Biochemist: The target is bacterial S-adenosylmethionine tRNA ribosyltransferase, with this sequence: MGTLEDMVIAACVLEMARERGPGKTLCPSEVARRLDPEDWEPLMPRVRLAAAKLAAERKVRVTQQGVEVDPLLVSGPFRIGVVAAE

The starting minibinder is: SAGDYDNLSPEEIERRIDALERAADSAKQRQLVRELREHLERFRRRARRRRGRTRRARRLTRRELRRVIDLLRGLVKIMREAAEEARRERRRQ

Backbone model:
Amino acid sequence: MGTLEDMVIAACVLEMARERGPGKTLCPSEVARRLDPEDWEPLMPRVRLAAAKLAAERKVRVTQQGVEVDPLLVSGPFRIGVVAAE
Amino acid sequence: SAGDYDNLSPEEIERRIDALERAADSAKQRQLVRELREHLERFRRRARRRRGRTRRARRLTRRELRRVIDLLRGLVKIMREAAEEARRERRRQ
Repeated sequence: MGTLEDMVIAACVLEMARERGPGKTLCPSEVARRLDPEDWEPLMPRVRLAAAKLAAERKVRVTQQGVEVDPLLVSGPFRIGVVAAE
Repeated sequence: SAGDYDNLSPEEIERRIDALERAADSAKQRQLVRELREHLERFRRRARRRRGRTRRARRLTRRELRRVIDLLRGLVKIMREAAEEARRERRRQ
């Protein structure tokens, strides 16, 4: 059972990806900064996890250097975007 | 709008939590409402311990209240989206 905080974080990831739109991406720090501009860095692990769960559910797409990756298995920065429409 | 939530008192937040509890229609939603209520109670305990005597203490208290308000706003959106999804599913059936 997820916590309220984690669900709110996931909702923010989805909302921001949708705002950015097709063909564009955002990084996890943009989500963290929207959620808590004054103390965003401690949120980063939870934002990364939320992005990973959403990607596993195929609700967002996570990439590094344009290549889709599993954010739980990679190190370094990654990007979040909408799932491409066919 | 975001402005509508800027100055909610703990009592106003509690009334909105009560309304969400009445609107909850799944075990998951009821759990989330309970978690939000726990955040408000934690805020109240921390605010009482600080007593609001210093500028730093008042600043921390306002920041923590804002966090509870943000969670309230987030839960309202989550429950609204769930209700919309349920309506779409009924139309398909």

Structural biologist: All structures and binding outcomes here are computed predictions, not measurements.

Biochemist: What happens with R67N and L71K, in the binder's fourth helix?

Structural biologist: The variant ranks far lower, so the starting design remains our template. R67 forms a salt bridge with target D36, and L71 rests against target L4, E5 and V8. With both replaced, no reliable pose emerges, and neither mutation can be blamed alone.

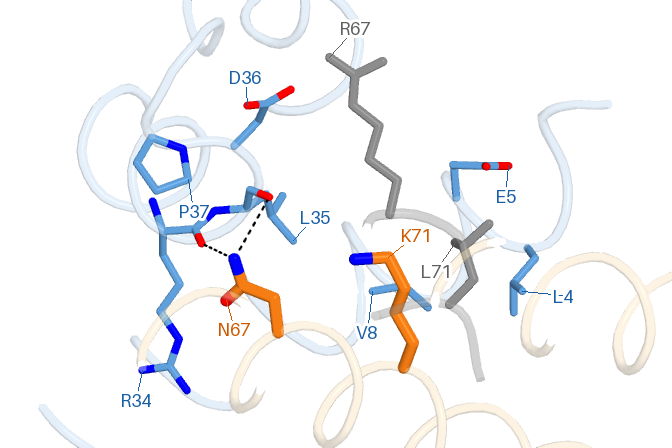
R67N and L71K near target L4, E5, V8 and D36, with old side chains gray, new ones orange and target residues blue. Dashes in these pictures mark polar contacts in a single prediction; the text follows the consensus of the predictions, so the two can differ.

Biochemist: And E81F, further along that helix?

Structural biologist: Predicted binding is improved, and this becomes the template. The glutamate has no steady partner, whereas phenylalanine lies against target A11, E15 and R18. Its ring probably covers alanine and the nonpolar stems of the charged side chains.

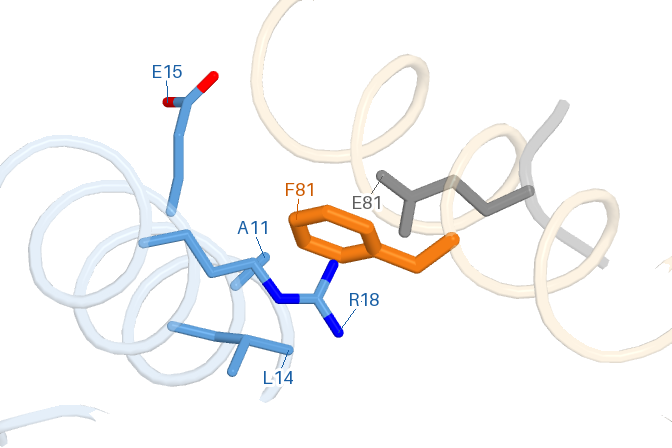
E81F beside target A11, L14, E15 and R18.

Biochemist: What does L71M do on its own?

Structural biologist: It is predicted to weaken binding sharply, and the pose becomes uncertain. Methionine is also hydrophobic, so the fit against target L4, E5 and V8 may depend on leucine's branched shape.

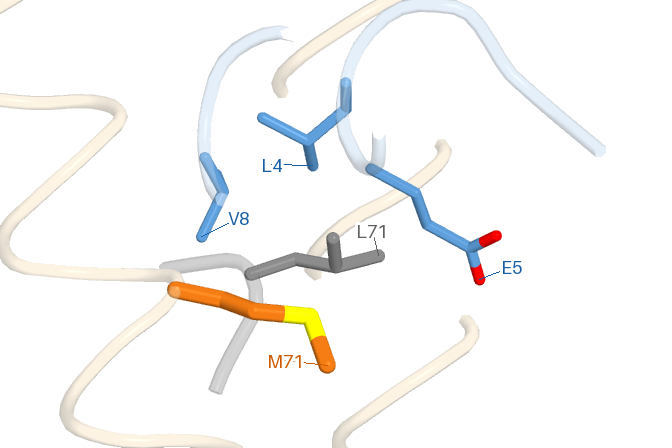
L71M beside target L4, E5 and V8.

Biochemist: How about R90A, near the binder's C-terminus?

Structural biologist: Predicted binding is essentially unchanged, so the template keeps R90. Neither side chain makes steady contact with the target.

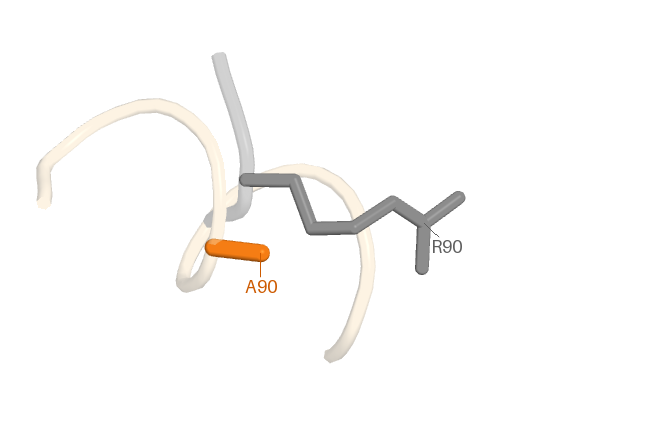
R90A, with no target residue close enough to draw.

Biochemist: And R63K, early in the fourth helix?

Structural biologist: It ranks about level and is not adopted. In this template R63 pairs with target D36, while lysine finds no lasting partner. That salt bridge apparently adds little.

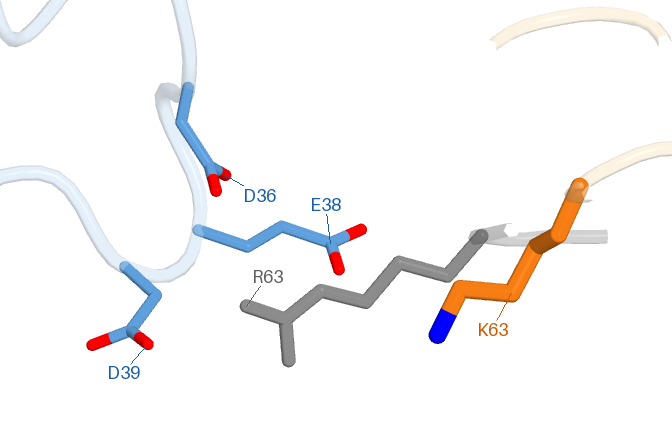
R63K near target D36, E38 and D39.

Biochemist: What about L32H, in the binder's third helix?

Structural biologist: Predicted binding is reduced. Histidine touches target L4 and M7 just as leucine does, but a polar ring probably suits those greasy side chains less well. Elsewhere, binder E35 gains contact with target T3, and binder K77 stops lying against target E15.

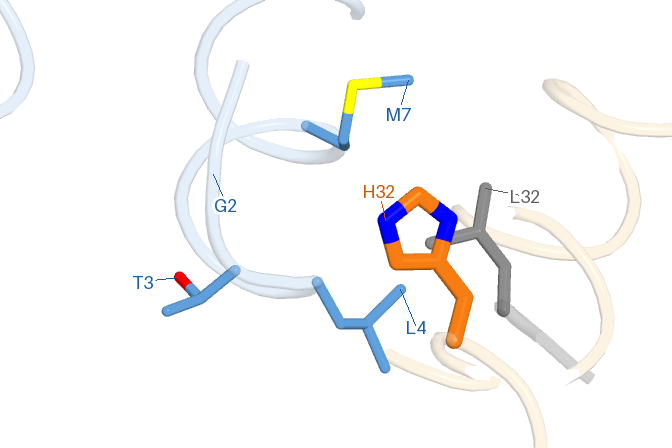
L32H near target G2, T3, L4 and M7.

Biochemist: Suppose H39A and R67K are combined?

Structural biologist: The ranking hardly moves, so the template stands. Alanine gives up the histidine's contact with target E5. Arginine, now bridging to E5 too, yields to a lysine that only grazes target D36. Neither E5 contact looks essential.

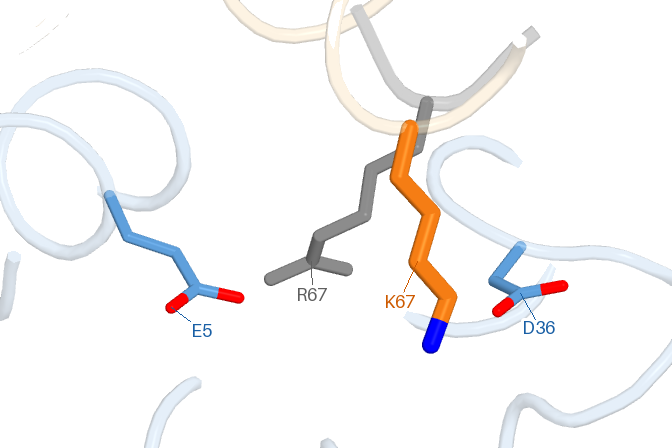
R67K near target E5 and D36.

Biochemist: How does I78F fare, in the fourth helix?

Structural biologist: It ranks lower, with no dependable pose. Isoleucine sits against target M7 and V8, where an aromatic ring may be too bulky.

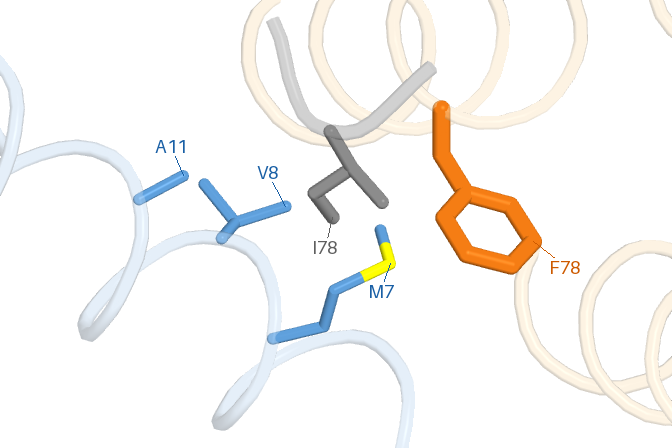
I78F near target M7, V8 and A11.

Biochemist: And L71V?

Structural biologist: Predicted binding is greatly reduced, and the binder cannot be placed with confidence. Valine is branched but shorter, so it may not reach target L4, E5 and V8 as leucine does.

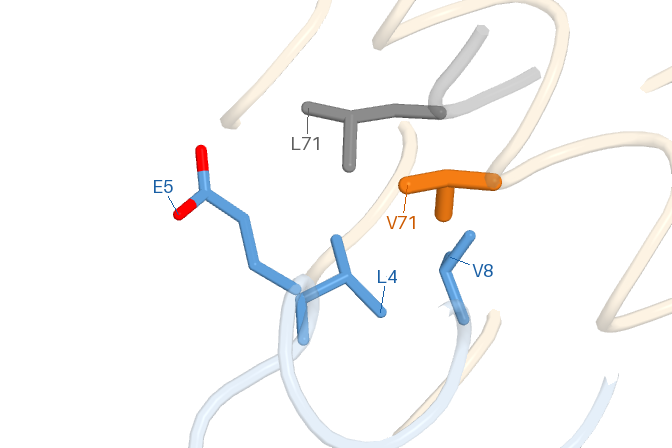
L71V beside target L4, E5 and V8.

Biochemist: What comes of L32F?

Structural biologist: This mutation is predicted to weaken binding. Phenylalanine retains target L4 and M7 and adds T3, while binder K77 again stops resting on target E15. Since histidine also ranks lower, ring shape may be the problem, beyond polarity.

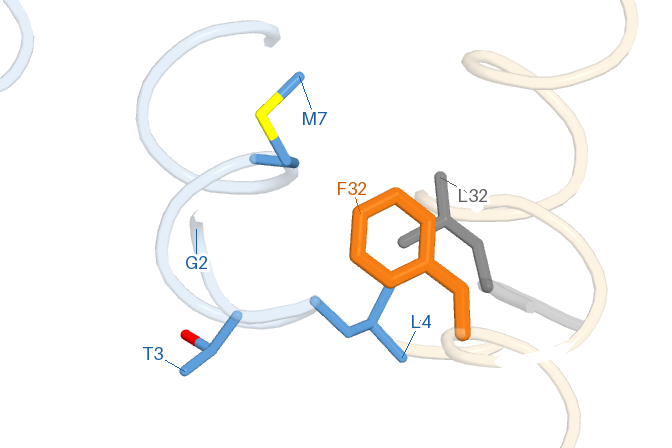
L32F near target G2, T3, L4 and M7.

Biochemist: What about L71Y?

Structural biologist: It ranks far lower, again without a trustworthy pose. Flexible, shorter and now aromatic replacements all do poorly, suggesting a close match between leucine and the target surface at L4, E5 and V8.

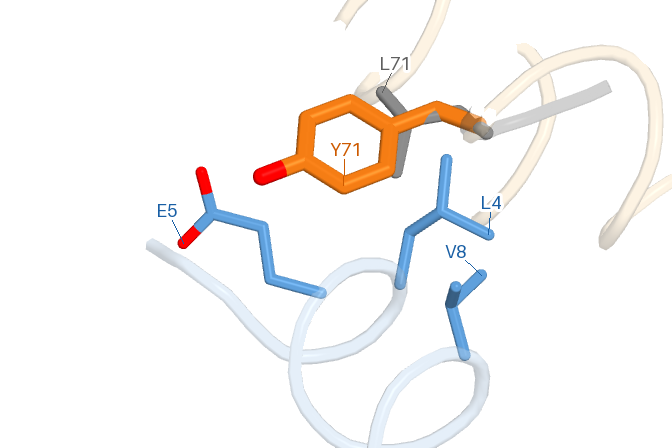
L71Y beside target L4, E5 and V8.

Biochemist: And R67K together with K77L?

Structural biologist: Predicted binding is improved, and both enter the template. Position 67 trades its salt bridge to target E5 for a glancing contact with D36. Position 77 loses its salt bridge to target E15, but leucine still lies against that residue and also reaches A11. Extra nonpolar contact is a plausible explanation, though this variant cannot separate the mutations.

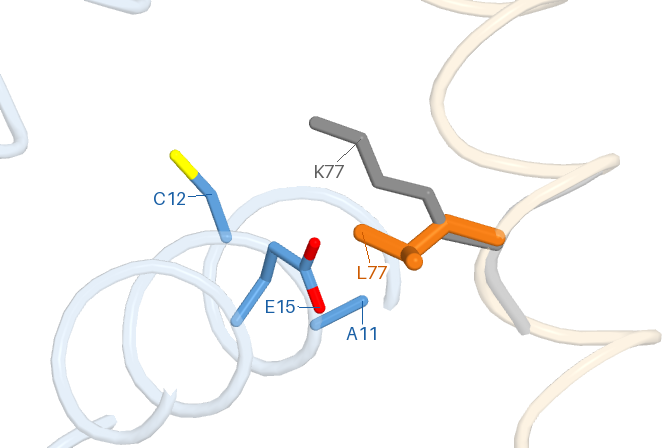
K77L near target A11, C12 and E15.

Biochemist: What does D70T do, next to the binder's L71?

Structural biologist: It ranks higher and becomes the template. Aspartate only skims target V8 and L35, while threonine settles against L35. Its methyl group probably suits that leucine, and removing a negative charge may help against this acidic target.

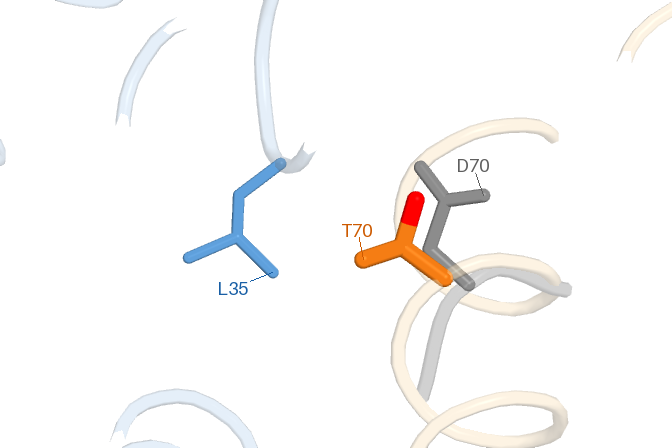
D70T beside target L35.

Biochemist: What if F81E restores the original glutamate?

Structural biologist: Predicted binding is reduced, so F81 stays. The ring covers target A11, L14, E15 and R18. Glutamate instead forms a salt bridge with R18, while binder E84 loses its own. Charge pairing seems a poor substitute for that broad coverage.

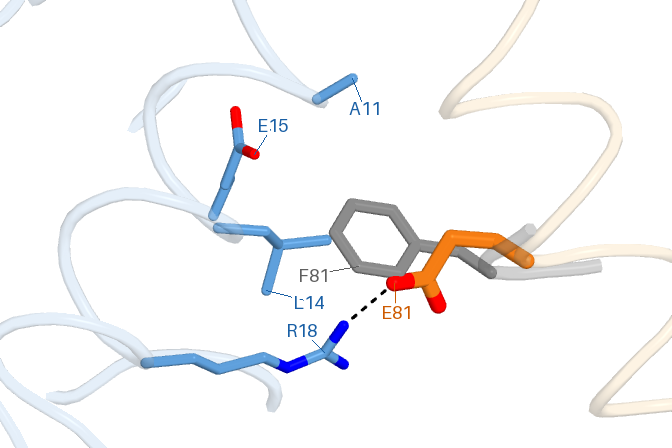
F81E beside target A11, L14, E15 and R18.

Biochemist: How about L32K with L36M, both in the third helix?

Structural biologist: The pair ranks lower. Position 32 still touches target L4 and M7, and position 36 still touches L4. However, binder K28 loses target M7, and binder L71 loses target L4. The hydrophobic cluster may be loosened, through either mutation or both.

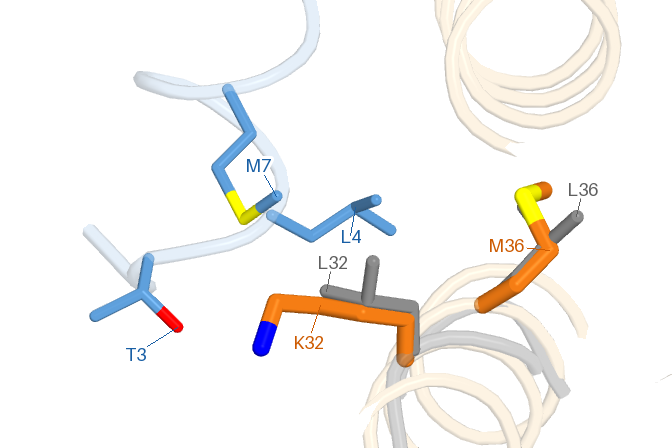
L32K and L36M near target T3, L4 and M7.

Biochemist: And L77Y with F81N?

Structural biologist: Together they are predicted to weaken binding greatly. The pose shifts, and neither position reaches target A11 any longer. Tyrosine meets target C12, E15, M16 and R34, hydrogen bonding to E19 and the M16 backbone, while asparagine merely brushes E15 and E19. Binder K28 loses target M7, binder L32 loses target L4, and binder E35 loses its hydrogen bond to the L4 backbone. The new contacts apparently cannot compensate.

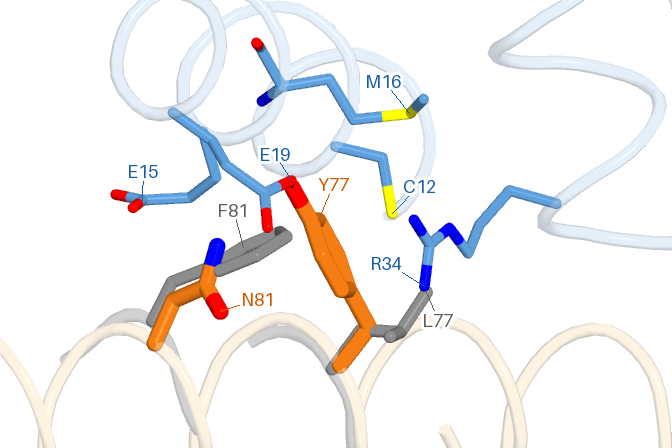
L77Y and F81N near target C12, E15, M16, E19 and R34, with the old binder laid onto the new pose.

Biochemist: What happens when K67R brings back the arginine?

Structural biologist: Predicted binding is effectively unchanged, and the template keeps lysine. Either residue only grazes target D36. This points to K77L as the source of the earlier paired gain.

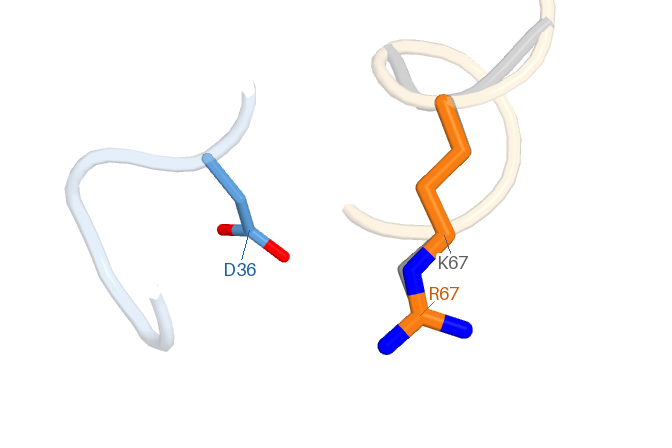
K67R near target D36.

Biochemist: And E84Q, late in the fourth helix?

Structural biologist: It ranks about the same, so E84 stays. The salt bridge to target R18 fades to a faint touch, and binder F81 also loses R18. That arginine seems a minor part of the interface.

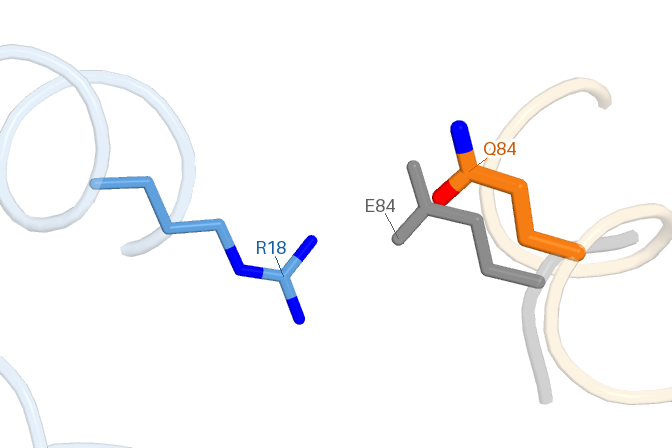
E84Q beside target R18.

Biochemist: Which design is best overall?

Structural biologist: The template carrying R67K, D70T, K77L and E81F, which ranks far higher than the start and has a confidently predicted interface. Its sequence is: SAGDYDNLSPEEIERRIDALERAADSAKQRQLVRELREHLERFRRRARRRRGRTRRARRLTRRELRKVITLLRGLVLIMRFAAEEARRERRRQ

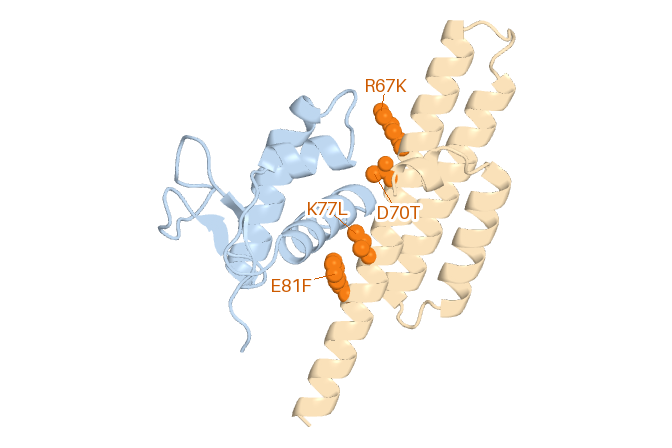
The final complex, with the target pale blue, the binder pale orange and side chains that differ from the start as orange spheres.

Biochemist: So what does this target want from a binder?

Structural biologist: The predictions favor closely fitting nonpolar side chains along the target helix running from L4 to R18. Binder L32, L36, L71 and I78 gather around target L4, M7 and V8, with leucine at 71 especially sensitive to replacement. Leucine at 77 and phenylalanine at 81 extend the coverage over target A11 and E15, and threonine is preferred to aspartate at 70, against target L35. The salt bridges tested at binder positions 63, 67 and 84 appear dispensable.

The predictions argue against rings at 32, 71 or 78, methionine or valine at 71, and giving up the nonpolar coverage at 81 for a charge pair.